# Substitutions in a minibinder against a bacterial response regulator domain

The starting design was a helical minibinder of 63 residues, set against a bacterial response regulatory domain-containing protein.

Target sequence: MKEKILVVDDEEGIRFSFAELLKSEGYSVATADSLKNCRSIVDQENFDLIILDVGLGSENSIEAMDELKNRQPHCGIVVITGNPRVQGLVNARNRGAIDYLVKPVHRASLLYNVKKSLASQAKINQMR

Starting binder sequence: DELEEFEEDPIGRMYANVAMSYMEKIGEKKGKELLKAFMKVIKDPNREEKIVEILEKFEKELQ

Computed backbone of the complex, before any changes:
């Protein structure tokens, strides 16, 4: 079984480490270093989960979530942030995020939350 | 335990993630106060609104 995951983060170390860890668990993984790159990739490929960093330069990744959900309505979005705010969580939830993770995200935590998020999104997709 | 049950709900998990982050940043004494307040309301039928109020209070102290 090979769920497809997109990791969107401008930090190369995070992109590389997350991609390697998730690939080692059997997932198919792509990476994007910006929202612009992310948009280009989602125009070409479908994903089961997008792990989206909200600190991508000057762009507001949470506001981009509506666009991503419209382009891929069956894809789950997990928001990751190094600067958590309760209002940011509420906004992400209201825009359809399936999880809200706070950096640093350790190996076990990443694997656990990705698995739970994929399962949650799969249940939502079955209802549609 | 009660926290594990709360985190089975995706929305609950999101709030737990933020609460834990605040506990780690605000120092041990205030972190214990946050945990106590958080755990007191996680079974309340109006828990989401109460949790938001608790987190906003402690978030203000992080600024």
């Amino acid at each position: 079984m090979k769920e497809k995951i997109l990791v969107v983060d401008d930090e190369e170390g995070i992109r590389f480490s997350f991609a390697e860890l998730l690939k080692s668990e059997g997932y198919s993984v792509a990476t994007a270093d910006s929202l612009k790159n992310c948009r280009s990739i989602v125009d070409q490929e479908n994903f089961d989960l997008i792990i989206l960093d909200v600190g991508l330069g000057s762009e507001n990744s949470i506001e981009a979530m509506d666009e991503l959900k419209n382009r891929q309505p069956h894809c789950g979005i997990v928001v990751i942030t190094g600067n958590p705010r309760v209002q940011g969580l509420v906004n992400a939830r209201n825009r359809g995020a399936i999880d809200y993770l706070v950096k640093p995200v350790h190996r076990a935590s990443l694997l656990y939350n990705v698995k739970k998020s994929l399962a949650s999104q799969a249940k939502i997709n079955q209802m549609r | 335990d009660e926290l594990e049950e709360f985190e089975e709900d995706p929305i609950g998990r999101m709030y737990a993630n933020v609460a834990m982050s605040y506990m780690e940043k605000i120092g041990e004494k205030k972190g214990k106060e946050l945990l106590k307040a958080f755990m007191k309301v996680i079974k309340d039928p109006n828990r989401e609104e109460k949790i938001v109020e608790i987190l906003e209070k402690f978030e203000k102290e992080l600024q």

Binder helix 2 lay across the target's Leu89 and its Asp99–Val102 strand, with Met14, Tyr15 and Val18 gathered around Leu89 and Arg13 forming a salt bridge with Asp99. Binder helix 4 covered target Val86, while its Glu48 and Glu59 paired with target Arg93 and Arg85.

All structures, and all verdicts on binding, came from computation rather than measurement.

## Thr for Ile11, Ala for Ser21, Arg for Lys25

Modeling suggested that the binder gained affinity with threonine in place of Ile11, alanine in place of Ser21 and arginine in place of Lys25. Thr11 added a hydrogen bond to its packing on target Arg93, and Ala21 stayed against target Val102. Where lysine had only grazed the target, Arg25 rested on Pro84 and hydrogen-bonded to the backbone of Gly82 and Lys103. Binder Glu59 traded its salt bridge for a bond to the target's Val86 backbone. No substitution could be credited alone, and all three entered the working design.

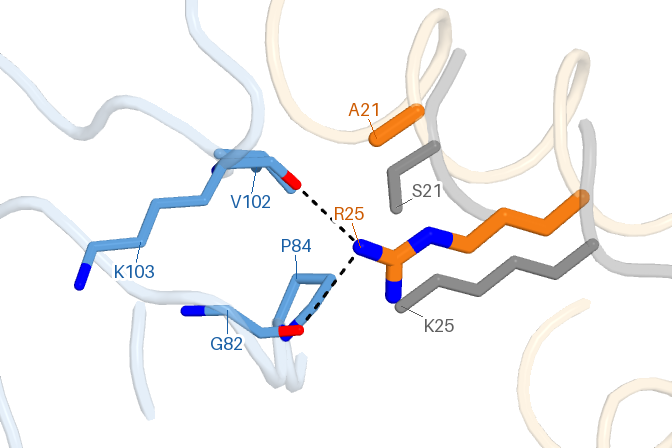
Arginine for Lys25 and alanine for Ser21 near target Gly82, Pro84, Val102 and Lys103, with old side chains gray, new ones orange and target residues blue. These views use one predicted model apiece and draw its polar contacts as dashes; some don't hold up in repeat predictions, and the text doesn't count them.

## Glu for Asn17, Leu for Val18, Ser for Leu55

The mutant with glutamate in place of Asn17, leucine in place of Val18 and serine in place of Leu55 was expected to bind far less avidly than the working design. No reliable pose emerged. Asn17 had hydrogen-bonded to target Asp99 and the Tyr100 backbone, where an acid might be repelled.

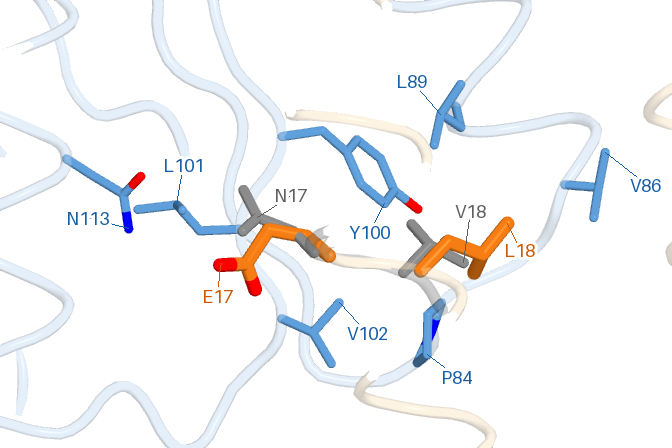
Glutamate for Asn17 and leucine for Val18 near target Leu89 and Tyr100.

## Ala for Glu7, Phe for Met14, Met for Glu59

Alanine in place of Glu7, phenylalanine in place of Met14 and methionine in place of Glu59 were flagged for a large predicted affinity loss. The binder's placement became uncertain. Flexible Met14 had fitted among target Leu89, Arg93, Asp99 and Tyr100, perhaps better than a rigid ring could, and alanine could not keep Glu7's bond to target Tyr112.

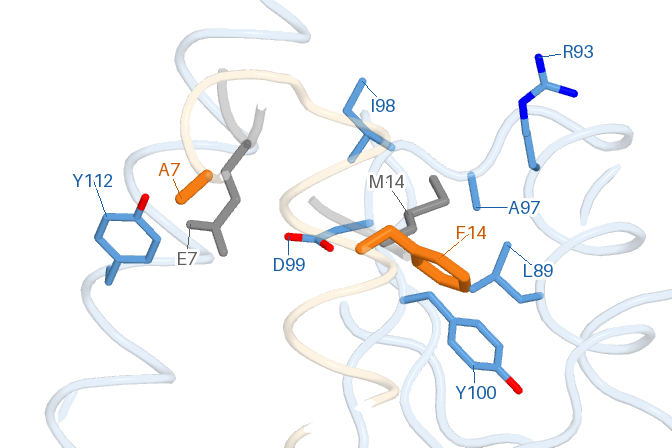
Phenylalanine for Met14 and alanine for Glu7, overlaid on the earlier pose near target Leu89, Tyr100 and Tyr112.

## Leu for Tyr15, Val for Leu55, Leu for Glu59

With leucine in place of Tyr15, valine in place of Leu55 and leucine in place of Glu59, modeled affinity fell sharply, and no trustworthy complex formed. Smaller side chains at 15 and 55 may have left target Leu89 and Val86 poorly covered.

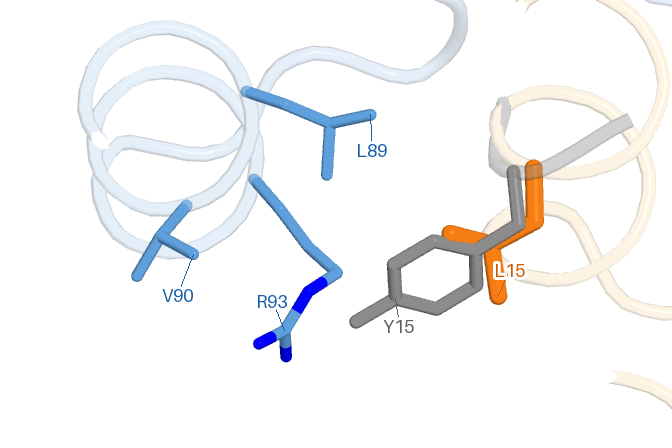
Leucine for Tyr15 near target Leu89, Val90 and Arg93.

## Phe for Met14, Arg for Asn17, Ile for Val18

A candidate with phenylalanine in place of Met14, arginine in place of Asn17 and isoleucine in place of Val18 was predicted to bind much more weakly. It could not be placed with confidence. All three original residues had touched target Tyr100, so added bulk plausibly crowded that strand.

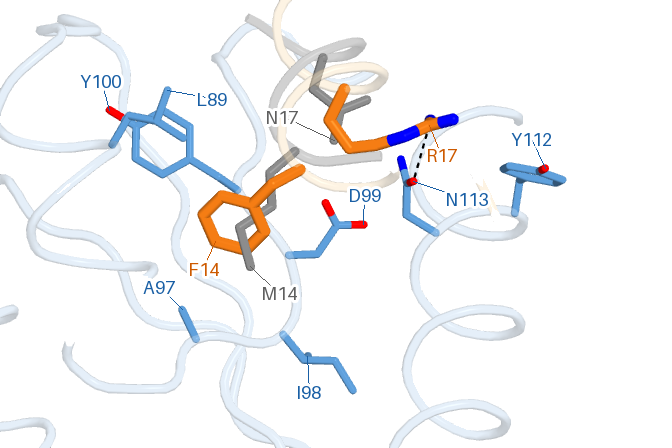
Phenylalanine for Met14 and arginine for Asn17 near target Asp99 and Tyr100.

## Phe for Met14, Ser for Ala21, Arg for Glu56

Phenylalanine in place of Met14, serine in place of Ala21 and arginine in place of Glu56 signaled a steep drop in computed affinity. Phe14 kept methionine's partners and also reached target Ala97 and Ile98, while Arg56 stayed on Val86. However, Ser21 shifted from target Val102 to Leu101, and binder Asn17 lost its backbone bond to Tyr100, suggesting that the helix had slipped.

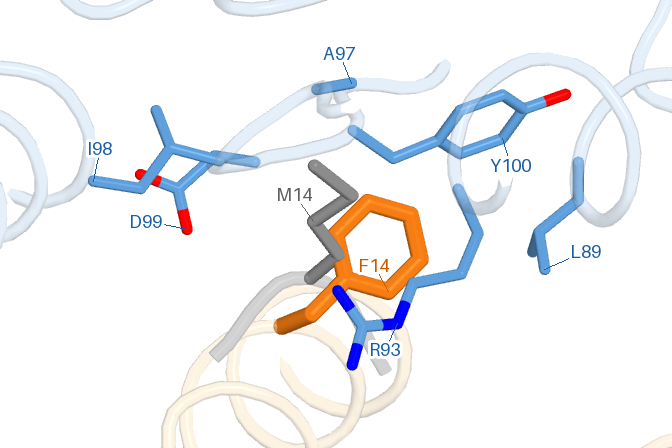
Phenylalanine for Met14 near target Leu89, Ile98 and Tyr100, with the old binder overlaid on the new pose.

## Met for Arg25

Modeling suggested that the binder retained its affinity with methionine in place of Arg25. Methionine lost the backbone bonds to target Gly82 and Lys103 and only brushed Pro84, so those contacts appeared dispensable. The working design kept arginine.

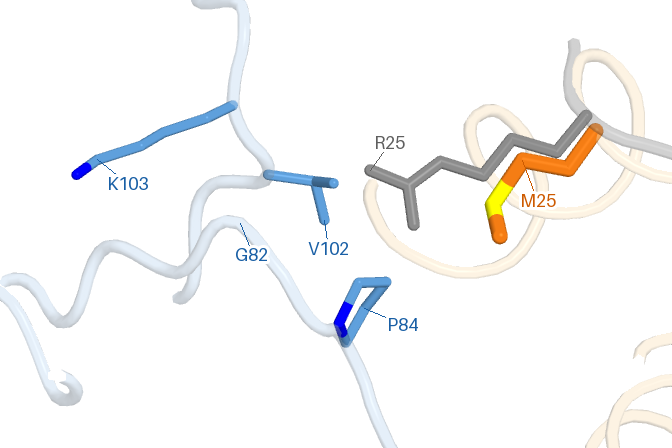
Methionine for Arg25 near target Gly82, Pro84 and Lys103.

## Asp for Tyr22

The mutant with aspartate in place of Tyr22 was expected to bind far less tightly, and it found no dependable pose. Tyrosine had packed on target Pro84 and Val86 and hydrogen-bonded to their backbone. A short, charged side chain probably offered neither the reach nor the nonpolar surface.

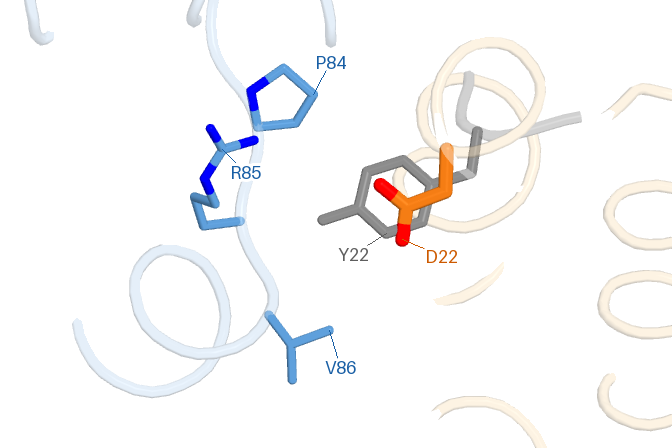
Aspartate for Tyr22 near target Pro84, Arg85 and Val86.

## Tyr for Arg13, Leu for Glu56, Ala for Glu59

Tyrosine in place of Arg13, leucine in place of Glu56 and alanine in place of Glu59 drew a flag for a major predicted loss. The docking was unresolved. Tyrosine could not supply Arg13's salt bridge with target Asp99, nor alanine Glu59's bond to the Val86 backbone.

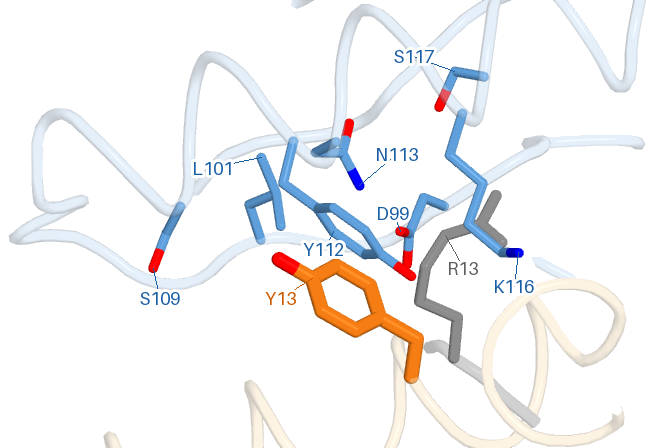
Tyrosine for Arg13 near target Asp99 and Lys116.

## Arg for Tyr15

With arginine in place of Tyr15, modeled affinity dropped steeply and no convincing pose remained. The ring had rested on target Leu89. Arginine likely suited that nonpolar contact poorly, and brought positive charge near target Arg93.

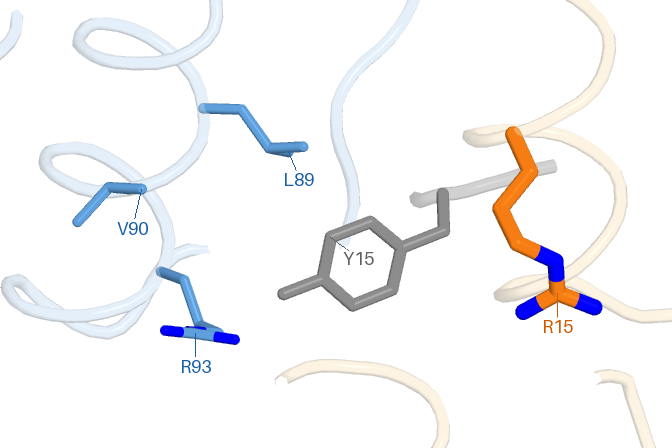
Arginine for Tyr15 near target Leu89 and Arg93.

## Ile for Pro10, Gly for Arg13, Glu for Asn17

The candidate with isoleucine in place of Pro10, glycine in place of Arg13 and glutamate in place of Asn17 was predicted to bind much less avidly. Position 10 moved from target Ile98 to Lys116, Gly13 gave up the Asp99 salt bridge, and Glu17 bonded to the backbone of Val102 instead of Tyr100. The binder seemed to have lost its hold around Asp99.

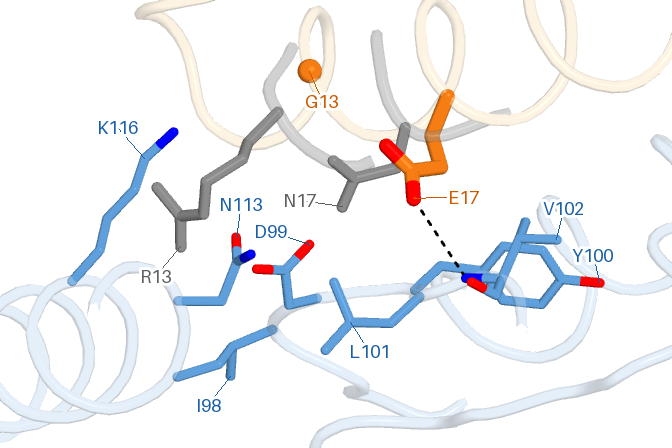
Glutamate for Asn17 and glycine for Arg13 near target Asp99, Tyr100 and Val102.

## His for Arg13, Arg for Met14, Leu for Glu48

Histidine in place of Arg13, arginine in place of Met14 and leucine in place of Glu48 pointed to a large loss of computed affinity, with no credible binding arrangement. The set removed the residues that paired with target Asp99 and Arg93 and put a charge where methionine had packed on Leu89; any of these could have contributed.

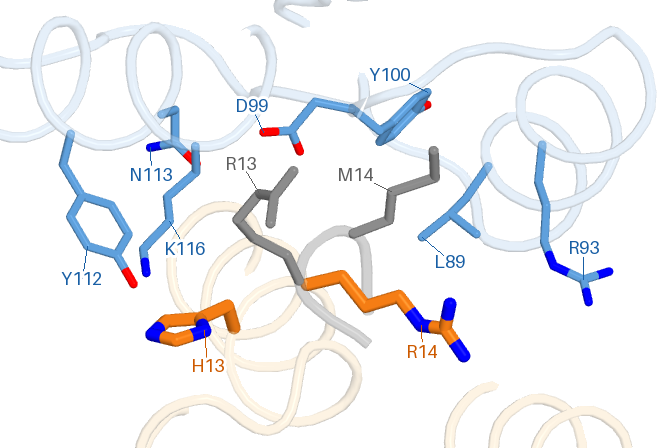
Arginine for Met14 and histidine for Arg13, overlaid on the earlier pose near target Leu89, Arg93 and Asp99.

## Lys for Arg13, Gln for Glu48, Ala for Glu56

Modeling suggested little change in affinity with lysine in place of Arg13, glutamine in place of Glu48 and alanine in place of Glu56. Lys13 preserved the salt bridge with target Asp99 and added a hydrogen bond to Asn113. Gln48 and Ala56 nearly lost touch with target Arg93 and Val86, although binder Tyr15 gained a bond to Arg93, perhaps compensating. The set was not carried forward.

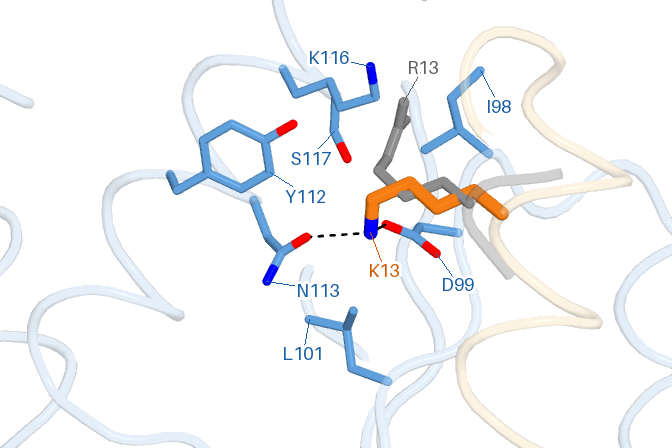
Lysine for Arg13 near target Asp99, Asn113 and Lys116.

## Ile for Glu7, Ile for Ala21, Asp for Glu59

The mutant with isoleucine in place of Glu7, isoleucine in place of Ala21 and aspartate in place of Glu59 was expected to bind far more weakly. Its position was poorly defined. Branched Ile21 may have crowded target Val102, and Asp59 may have fallen short of the Val86 backbone.

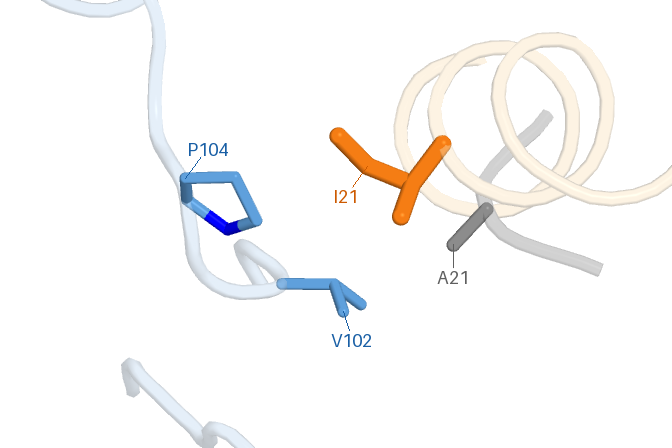
Isoleucine for Ala21 near target Val102 and Pro104.

## Pro for Ala21

Proline in place of Ala21 was flagged for a severe predicted loss. It still touched target Val102, but binder Tyr22 lost its contacts with Pro84, and Arg25 its bond to Gly82. Lacking a backbone amide hydrogen, proline probably distorted helix 2.

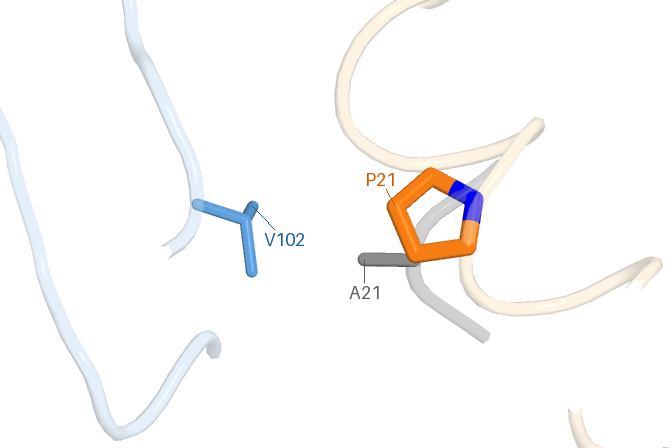
Proline for Ala21 beside target Val102.

## Gln for Asn17, Glu for Val18, Met for Leu55

With glutamine in place of Asn17, glutamate in place of Val18 and methionine in place of Leu55, modeled affinity was far lower and the pose unreliable. Val18 had packed on target Leu89 and Tyr100, where burying a charge would likely be costly.

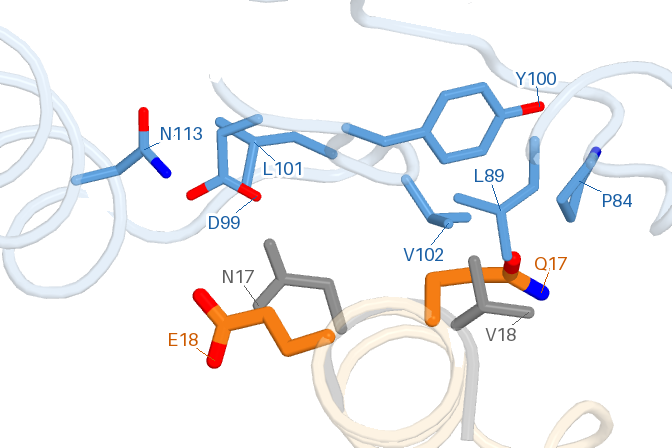
Glutamine for Asn17 and glutamate for Val18 near target Leu89, Asp99 and Tyr100.

## Tyr for Arg47

The candidate with tyrosine in place of Arg47 was predicted to bind more avidly and became the working design. Neither side chain at this helix 4 position touched the target consistently, so the contacts did not explain the gain.

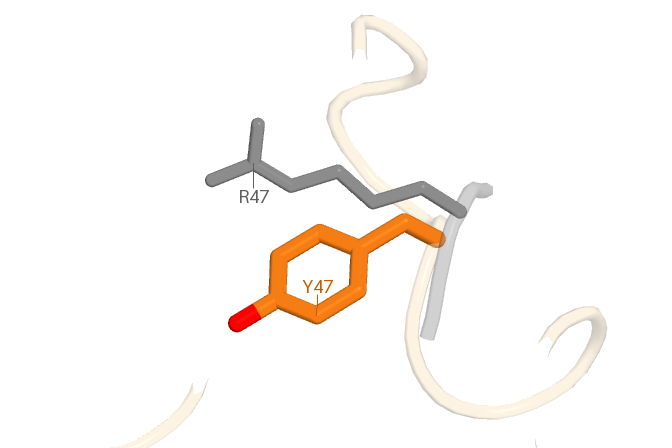
Tyrosine for Arg47, with no target residue close enough to draw.

## The resulting design

The best design carried Thr11, Ala21, Arg25 and Tyr47. Its interface was modeled with confidence, and it was predicted to bind better than the starting design.

Final binder sequence: DELEEFEEDPTGRMYANVAMAYMERIGEKKGKELLKAFMKVIKDPNYEEKIVEILEKFEKELQ

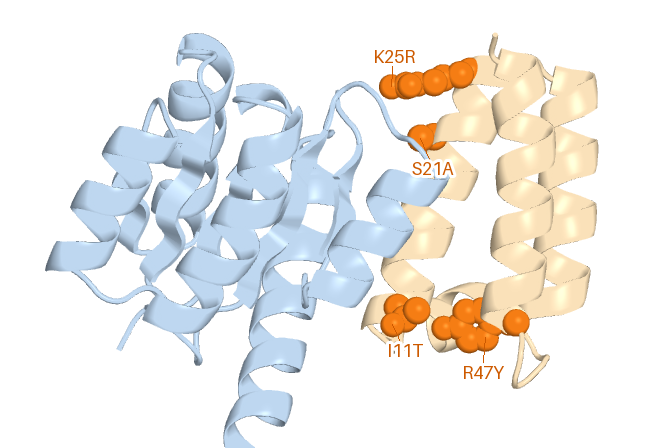
The whole final complex, with the target pale blue, the binder pale orange and the side chains that differ from the start as orange spheres.

## What the predictions favored for this target

The predictions favored nonpolar cover for target Leu89 and Tyr100 from binder Met14, Tyr15 and Val18, and for target Pro84 and Val86 from Tyr22, with Val52 and Leu55 also on Val86. The evidence was most direct for the two tyrosines, where a charged replacement alone was enough to upset the modeled complex.

Along the target strand, the favored pattern was arginine or lysine at binder position 13 for Asp99, asparagine at 17 for the Tyr100 backbone, and a small, helix-compatible residue at 21 against Val102. Glu59, at the target's Val86 backbone, also looked worth keeping, though it was only ever changed alongside other residues, as were positions 13, 14, 17, 18 and 55. Binder positions 25, 48 and 56 appeared more tolerant.

The predictions argued against charge in the nonpolar patch, extra bulk at positions 14, 17, 18 and 21, loss of the positive charge at 13, and proline in the middle of helix 2.